Researcher: Which surface of small ribosomal subunit protein uS10, from Halobacteriaceae, does this nanobody cover?

The target is: MTTVLHLTLKSGDRETLDSVVETIKRTVRRKGTELKGPHSDAPTEYRVPLYKQLDGDSTARYDDWQYTVYQRRFELRGREEVGRQVLEWDYPESVRVEATVDRT

The starting binder is: QVQLQESGGGLVQAGDSLRLSCTTSGSTSGIKAMGWFRQAPGEEREFGASIRGDNVLLYADSVKGRFTISRDNAKNTVYLQMNSLKAEDTAVYYCAANLGGRLYRVEEVDYWGQGTQVTVSS

A model of the two together, with the target as the first chain:
Amino acid sequence: MTTVLHLTLKSGDRETLDSVVETIKRTVRRKGTELKGPHSDAPTEYRVPLYKQLDGDSTARYDDWQYTVYQRRFELRGREEVGRQVLEWDYPESVRVEATVDRT
Amino acid sequence: QVQLQESGGGLVQAGDSLRLSCTTSGSTSGIKAMGWFRQAPGEEREFGASIRGDNVLLYADSVKGRFTISRDNAKNTVYLQMNSLKAEDTAVYYCAANLGGRLYRVEEVDYWGQGTQVTVSS
Repeated sequence: MTTVLHLTLKSGDRETLDSVVETIKRTVRRKGTELKGPHSDAPTEYRVPLYKQLDGDSTARYDDWQYTVYQRRFELRGREEVGRQVLEWDYPESVRVEATVDRT
Repeated sequence: QVQLQESGGGLVQAGDSLRLSCTTSGSTSGIKAMGWFRQAPGEEREFGASIRGDNVLLYADSVKGRFTISRDNAKNTVYLQMNSLKAEDTAVYYCAANLGGRLYRVEEVDYWGQGTQVTVSS
């Protein structure tokens, strides 16, 4: 049975994200499992308003909070067992893992 | 020992959204993953989505981008937000839980809910 596993990893912690990426690469390097990626998407900048007033004229108005989310994408093609191993890992809480399974 | 109770099913129009809820009760300490499977008329039960912890989310390709799984640990509840519903999403949706932590095959399920009907009309 061949399974395509699409992985998207997101984190504001670039160092931890890159460590997880390297772990995935080492694990799936074996013959018979194709790995596409990592694709490093452009970071997403978020701006979160802090304590803005309804009228917007308050002198207590705060600057927006900015943070960056980094994203890496993989495809794993091959036997389902490798995909299952990757899905079993205890990922750091700072790394969001979203996966899509397509059976072909 | 573990009971799963789904709610939120119903009849909606194509393009609509619906949110399913699944609340766990009983001896829940061993549950590692929770998720949703669905069974359309005449079909086998198939995987929809699952969540482990707060940060590991898995989706079937057929629902990618339209469905979102989430949880509220304080309420022991897992949700399935279903957007852009299509007629082919018509099915009985079953909450599922397991002790193993990998949840995307029927044989991996340790506990099933009773199911809630979702019907999407054109």

Modeller: It covers a strand, a neighbouring helix and the loop between them. Binder CDR2 pairs with the target backbone at Val97, Ala99 and Val101, while CDR3 meets the target helix at Glu80, Arg84, Leu87 and Glu88. Numbering is sequential along each chain, without an antibody scheme. All structures and outcomes here are computed predictions, untested by experiment.

Researcher: Where does the Gly101Arg mutant stand relative to the starting design?

Modeller: Ahead in predicted binding, so it becomes the incumbent, the design to beat. This CDR3 glycine has no lasting contact. Arginine rests against target Glu88, hydrogen-bonds to its backbone and forms a salt bridge with target Asp90. Having a side chain that reaches Glu88 may be the benefit, although binder Arg52 stops packing there.

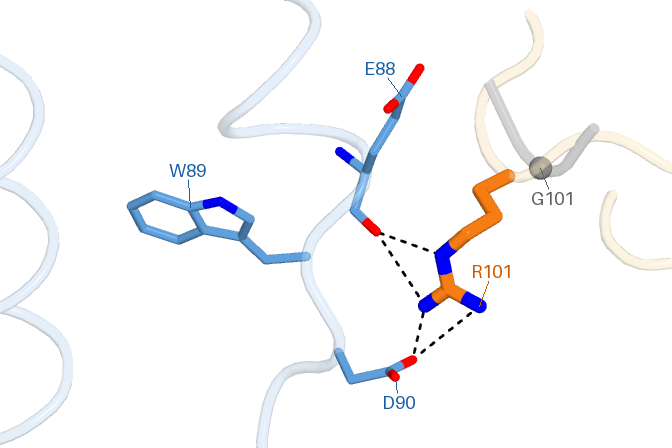
Gly101Arg beside target Glu88, Trp89 and Asp90, with the old side chain gray, the new one orange and target residues blue. Here and below, any dashes link polar atoms that lie close in one sampled model; the text goes by what most predictions agree on, which may be fewer bonds.

Researcher: In what direction, if any, would Asp54Asn/Leu57Asp move binding?

Modeller: Downward, by prediction. In CDR2, Asn54 gains a backbone hydrogen bond to target Arg96, which the aspartate only grazes. Binder position 57 keeps its strand pairing but trades packing on target Arg96 and Glu98 for a salt bridge with the former and like charge near the latter. Lost packing and repulsion may outweigh the gains.

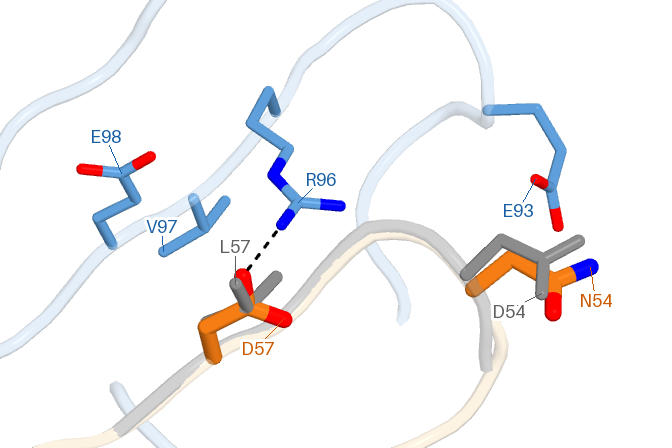
Asp54Asn/Leu57Asp beside target Glu93, Arg96, Val97 and Glu98.

Researcher: True or false: Leu57Lys makes the nanobody a weaker binder.

Modeller: True, it is predicted to weaken. Lysine keeps the backbone bonds but loses leucine's packing on target Arg96 and Glu98, and binder Asn55 loses its hydrogen bonds. With opposite target charges side by side, a nonpolar residue may sit more comfortably here than either charge.

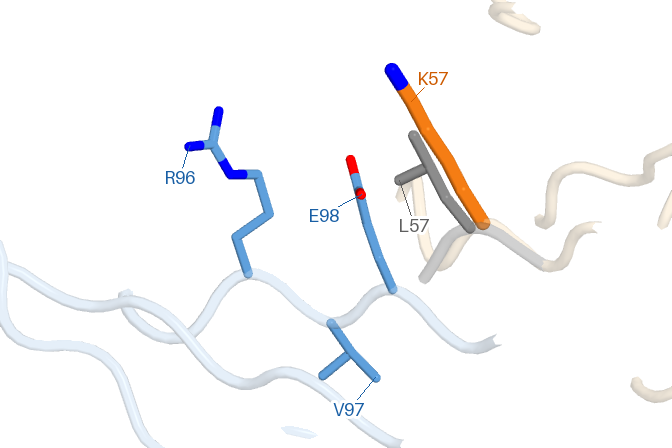
Leu57Lys beside target Arg96, Val97 and Glu98.

Researcher: Tell me plainly whether Asn55Met/Tyr59Met helps or harms binding.

Modeller: It harms predicted binding greatly. The mutant cannot be placed reliably, so its contacts are unknown. In the incumbent's CDR2, Asn55 bonds to the target backbone at Pro92, Val95 and Val97, and Tyr59 pairs with target Ala99 and Val101. Methionine lacks asparagine's hydrogen-bonding amide, which could matter, but the edits are not separated.

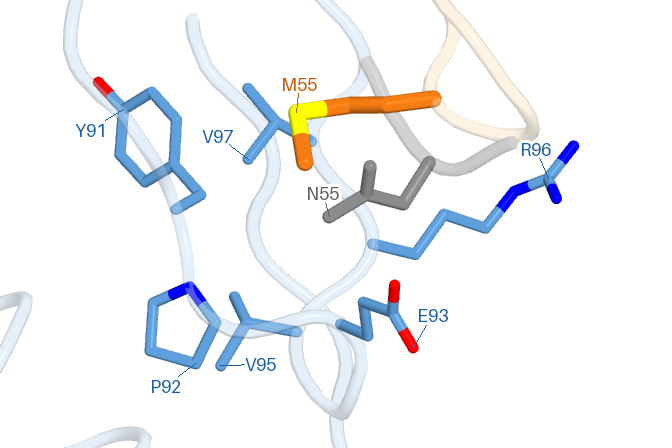
Asn55Met, overlaid on the incumbent's pose, beside target Pro92, Val95 and Val97.

Researcher: Classify binding after Asp54Tyr/Leu58Asn as increased, decreased or unchanged.

Modeller: Sharply decreased in the prediction, with no dependable bound arrangement. Binder Asp54 only brushes target Arg96, whereas Leu58 lies on target Leu87, Ala99 and Val101. A polar amide probably suits that hydrophobic patch poorly, though the bulky tyrosine may contribute.

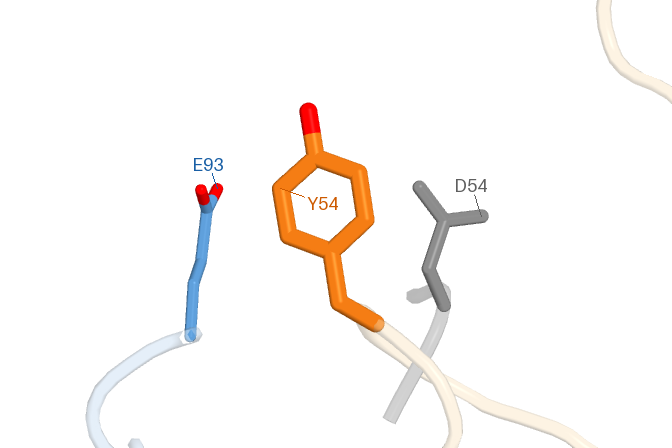
Asp54Tyr, overlaid on the incumbent's pose, beside target Glu93.

Researcher: Where does Arg105Glu stand against the incumbent?

Modeller: Level in predicted binding, so arginine stays. This CDR3 arginine forms a salt bridge with target Glu80 but sits near target Arg84 and Arg103. Glutamate reverses the bargain, pairing with Arg103 while facing Glu80. The mixed patch seems to offer either charge both attraction and repulsion.

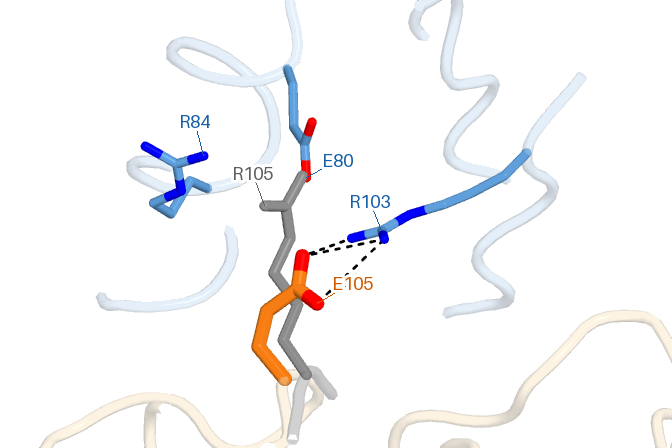
Arg105Glu beside target Glu80, Arg84 and Arg103.

Researcher: Which way, if any, would Tyr59Gly move binding?

Modeller: Steeply downward, by prediction, and the mutant's placement is uncertain. Binder Tyr59 pairs with target Ala99 and Val101 through its backbone, which glycine could do in principle. Glycine is very flexible, however, so I infer that a side chain helps hold this strand in shape.

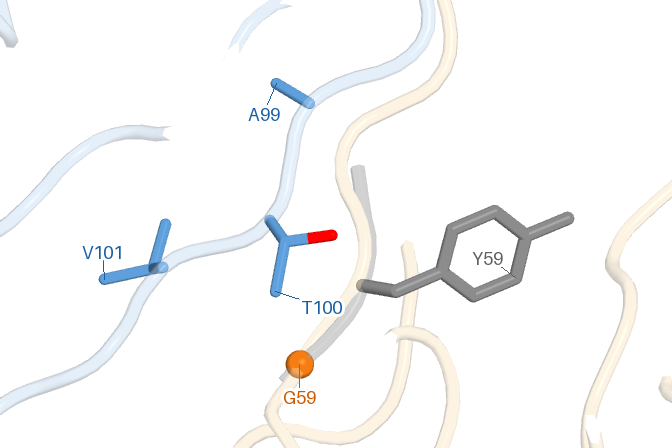
Tyr59Gly, overlaid on the incumbent's pose, beside target Ala99, Thr100 and Val101.

Researcher: True or false: Val56Tyr/Arg101Ile weakens binding.

Modeller: True, predicted binding is far weaker. In CDR2, Val56 touches target Val97; tyrosine adds packing on target Leu87 and Tyr91 and a hydrogen bond to Leu87's backbone. Binder Ile101 still touches target Glu88 but loses arginine's hydrogen bond and salt bridge. These mixed changes don't readily explain so large a drop.

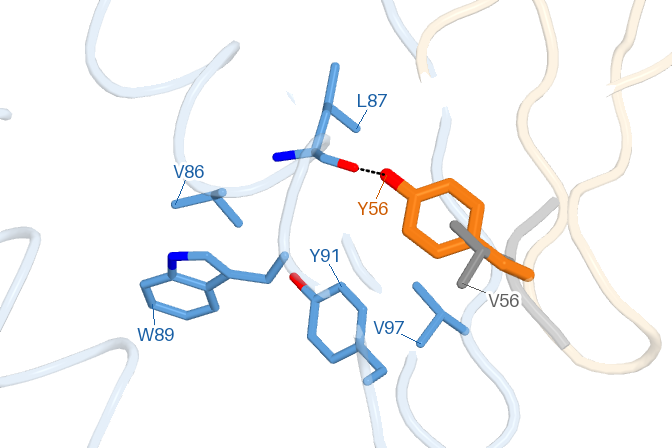
Val56Tyr beside target Leu87, Trp89, Tyr91 and Val97.

Researcher: Does Arg101Asp help or harm binding?

Modeller: Neither, really, in the prediction, so the incumbent stands. Aspartate keeps the packing on target Glu88 without the backbone bond or the bridge to target Asp90. Binder Arg52 and Phe47 gain packing on target Glu88 and Val101, respectively. Positive charge here therefore looks dispensable.

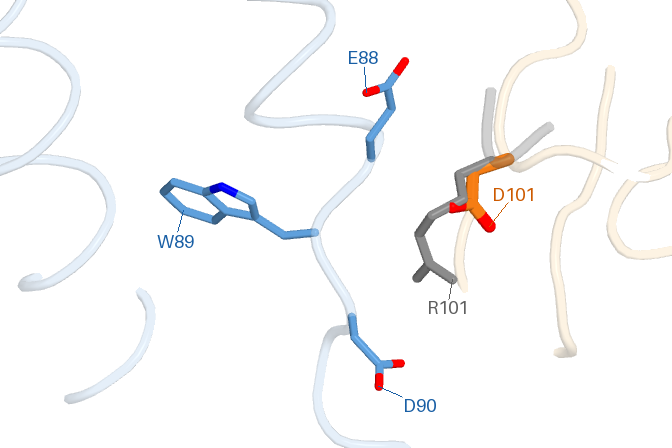
Arg101Asp beside target Glu88, Trp89 and Asp90.

Researcher: Is binding increased, decreased or unchanged with Leu58Ile/Tyr59Leu?

Modeller: Essentially unchanged, as modelled, and neither edit is kept. Binder Ile58 holds target Leu87 but loses touch with target Ala99 and Val101, while binder Leu59 preserves the backbone pairing with them. That pairing apparently needs no aromatic ring.

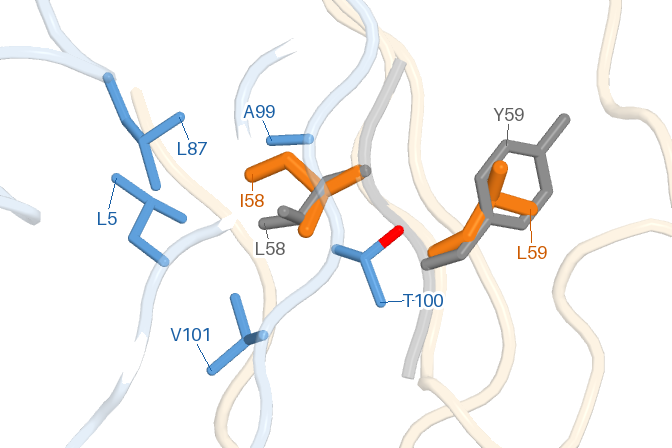
Leu58Ile/Tyr59Leu beside target Leu87, Ala99, Thr100 and Val101.

Researcher: Where does the Asn55Tyr/Arg105Asp mutant stand?

Modeller: Behind the incumbent in predicted binding. Binder Tyr55 still pairs with target Val97, but exchanges the bonds to target Pro92 and Val95 for one to Tyr91's backbone, packing against Tyr91 and Glu93 in that loop. Binder Asp105 bridges to target Arg84 and Arg103 while facing Glu80. Since the similar Arg105Glu is level, I suspect the lost asparagine, without proof.

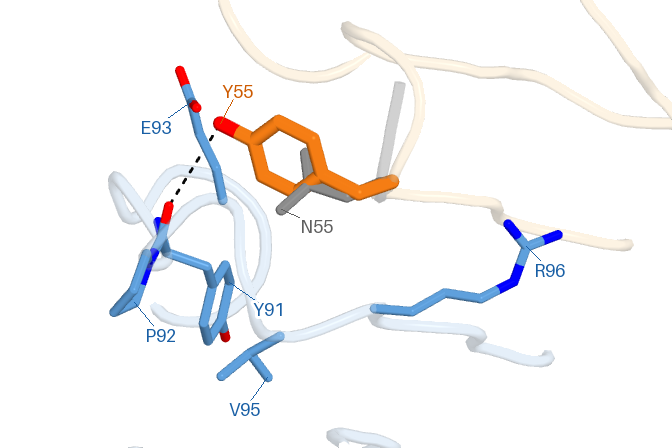
Asn55Tyr beside target Tyr91, Pro92, Glu93 and Val95.

Researcher: In what direction, if any, would Asn55Val move binding?

Modeller: Far downward, by prediction, with no trustworthy pose. This edit does isolate binder position 55. Valine's branched, nonpolar side chain cannot hydrogen-bond to the target backbone at Pro92 and Val95, suggesting that asparagine's amide anchors CDR2 to that loop.

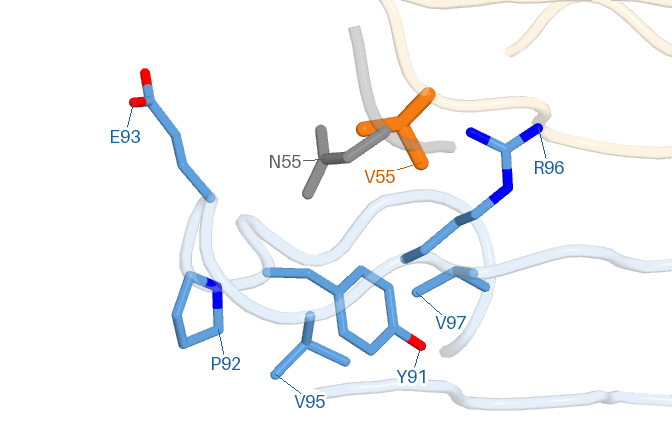
Asn55Val, overlaid on the incumbent's pose, beside target Pro92, Val95 and Val97.

Researcher: True or false: Leu58Val/Tyr104His weakens binding.

Modeller: False; predicted binding barely shifts, and the incumbent stays. Binder Val58 retains target Leu87 and Ala99 but loses Val101. In CDR3, Tyr104 hydrogen-bonds to target Glu80 and lies against Arg84, Leu87 and Val101; histidine keeps only Leu87. New salt bridges, from binder Arg102 to target Glu81 and binder Glu108 to target Arg84, may compensate.

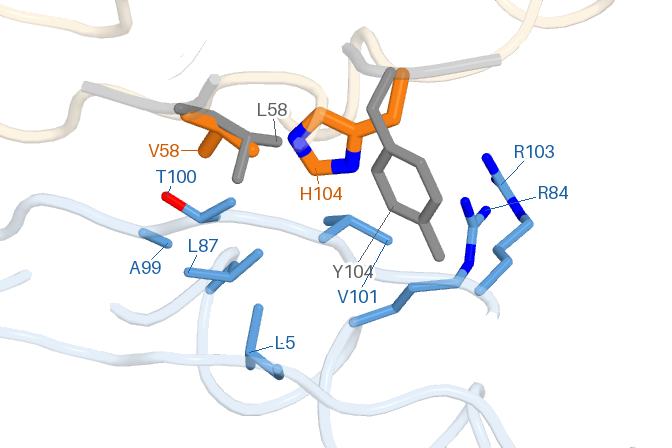
Leu58Val/Tyr104His beside target Arg84, Leu87, Ala99 and Val101.

Researcher: Tell me plainly whether Leu57Val/Tyr104Gly helps or harms.

Modeller: It helps predicted binding, and both edits join Gly101Arg in the incumbent. Binder Val57 keeps the strand pairing and contact with target Glu98, releasing Arg96. Binder Gly104 gives up the ring's contacts for a backbone hydrogen bond to target Arg103, and binder Phe47, Arg52 and Arg102 gain contacts. Valine favors strands and glycine may let CDR3 settle differently, but neither can take sole credit.

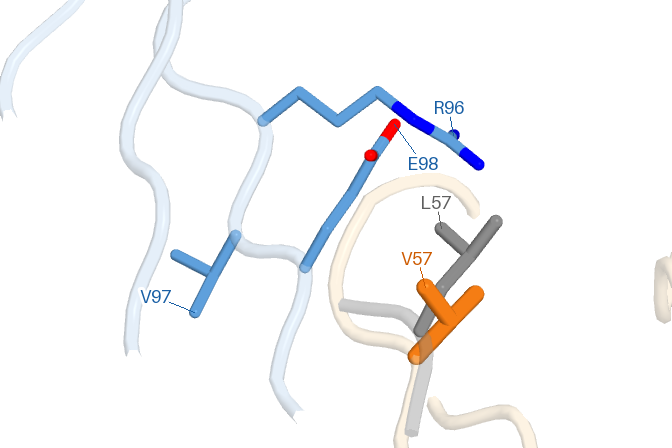
Leu57Val beside target Arg96, Val97 and Glu98.

Researcher: How would you classify the effect of Arg52Ser/Tyr59Leu?

Modeller: Predicted binding is greatly decreased. In CDR2, Arg52 hydrogen-bonds to the target backbone at Leu87 and Trp89 and leans on Glu88; serine makes no persistent contact. Binder Asn55 also loses its bonds to the target loop. Binder Leu59 keeps its pairing and touches target Glu98. As Tyr59Leu is tolerated in an earlier pair, serine's short reach is the likelier cause.

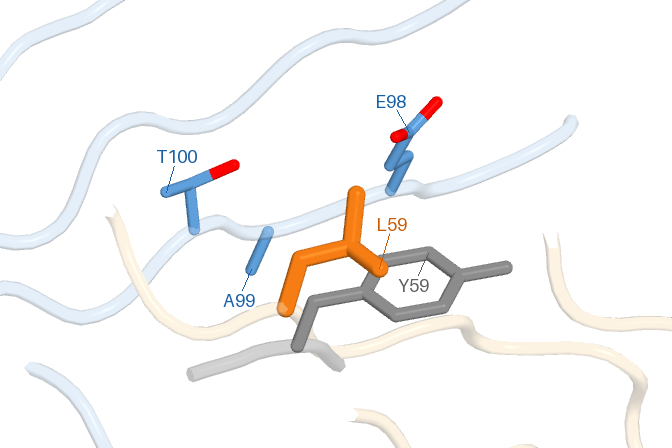
Tyr59Leu beside target Glu98, Ala99 and Thr100.

Researcher: Where does Asn55Tyr/Tyr59Asp stand relative to the incumbent?

Modeller: Far behind in predicted binding, with too uncertain a placement to read contacts. The binder loses the amide that bonds to target Pro92 and Val95, and gets aspartate, a poor strand former, where it pairs with target Ala99 and Val101. Either change could unsettle CDR2.

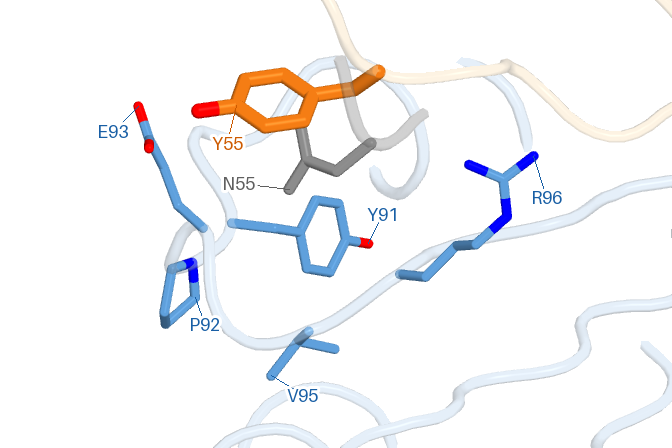
Asn55Tyr, overlaid on the incumbent's pose, beside target Tyr91, Pro92 and Val95.

Researcher: Which way, if any, would Arg102Tyr/Glu108Tyr move binding?

Modeller: Upward, by prediction, and both CDR3 edits enter the incumbent. Binder Arg102 bridges to target Glu81 and Glu88 but presses against the like-charged Arg84. Its replacement hydrogen-bonds to target Glu80 and Arg103 and lies across Arg84, Leu87 and Glu88. Binder Tyr108 swaps a salt bridge with target Arg84 for hydrogen bonding and packing. Neutral rings with hydroxyls may suit this helix by covering its mixed charges without repulsion.

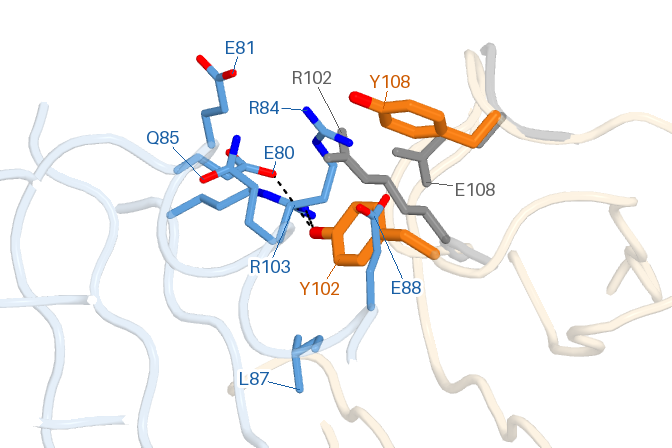
Arg102Tyr/Glu108Tyr beside target Glu80, Arg84, Leu87, Glu88 and Arg103.

Researcher: True or false: Leu58Ile/Arg105Tyr makes a weaker binder.

Modeller: True, as modelled. Binder Ile58 keeps target Leu87 and Ala99 but loses Thr100 and Val101. Binder Tyr105 still lies against target Glu80 and Arg103, with hydrogen bonds replacing the salt bridge. Binder Phe47, Asp54 and Arg101 also lose contacts. Thinner packing could be responsible, though Leu58Ile is tolerated in an earlier pair.

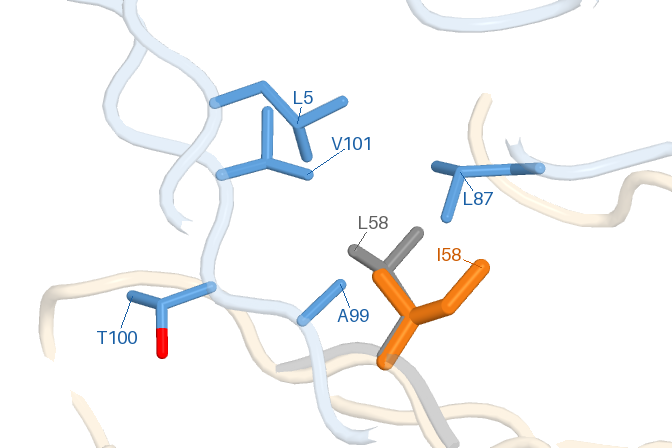
Leu58Ile beside target Leu87, Ala99, Thr100 and Val101.

Researcher: Does Tyr108Phe help or harm binding?

Modeller: Neither, really, by prediction, so tyrosine stays. Phenylalanine loses the hydrogen bond to target Arg84 but still rests against it, which suggests the hydroxyl adds little.

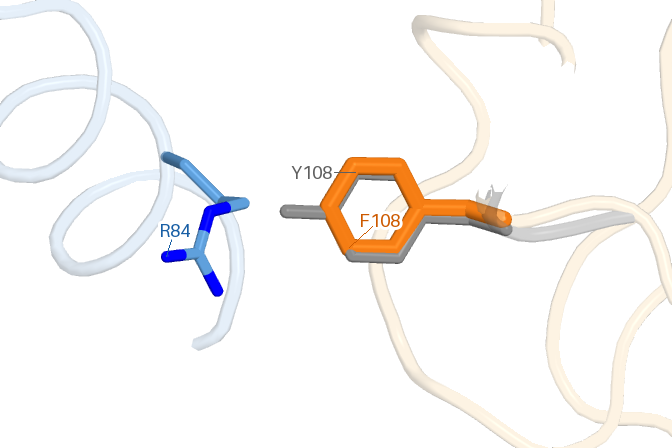
Tyr108Phe beside target Arg84.

Researcher: Which design is best overall?

Modeller: The one carrying Leu57Val/Gly101Arg/Arg102Tyr/Tyr104Gly/Glu108Tyr. It is predicted to bind far better than the start, with a confidently modelled interface.

Its sequence is: QVQLQESGGGLVQAGDSLRLSCTTSGSTSGIKAMGWFRQAPGEEREFGASIRGDNVVLYADSVKGRFTISRDNAKNTVYLQMNSLKAEDTAVYYCAANLGRYLGRVEYVDYWGQGTQVTVSS

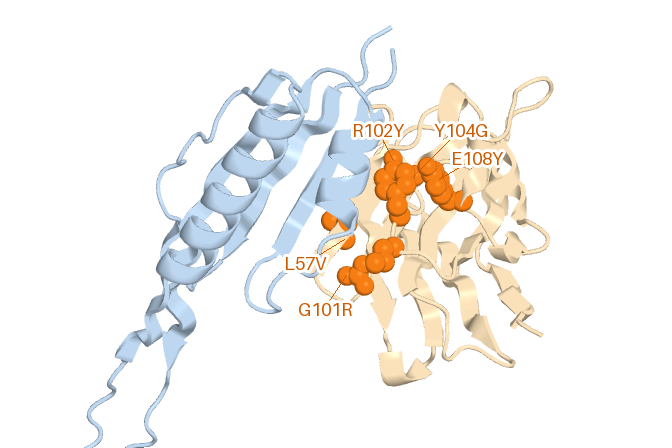
The whole final complex, with the target pale blue, the binder pale orange and side chains that differ from the start as orange spheres.

Researcher: What does this target want from a binder?

Modeller: The predictions favor a CDR2 strand paired with target Val97, Ala99 and Val101, with binder Arg52 and Asn55 gripping the nearby target backbone. Along the binder strand they favor valine or leucine at 57, an aliphatic residue at 58 facing target Leu87, and a substantial side chain such as tyrosine or leucine at 59.

In CDR3, they favor a side chain at 101 that reaches target Glu88, and aromatic rings at 102 and 108 together around target Arg84. Glycine at binder position 104 is favored alongside Val57, and either charge is tolerated at 101 and 105.

They argue against replacing binder Asn55, charging position 57 or putting glycine at 59. Less certainly, because the evidence comes from paired edits, they also disfavor shortening Arg52, enlarging Val56 or making position 58 polar.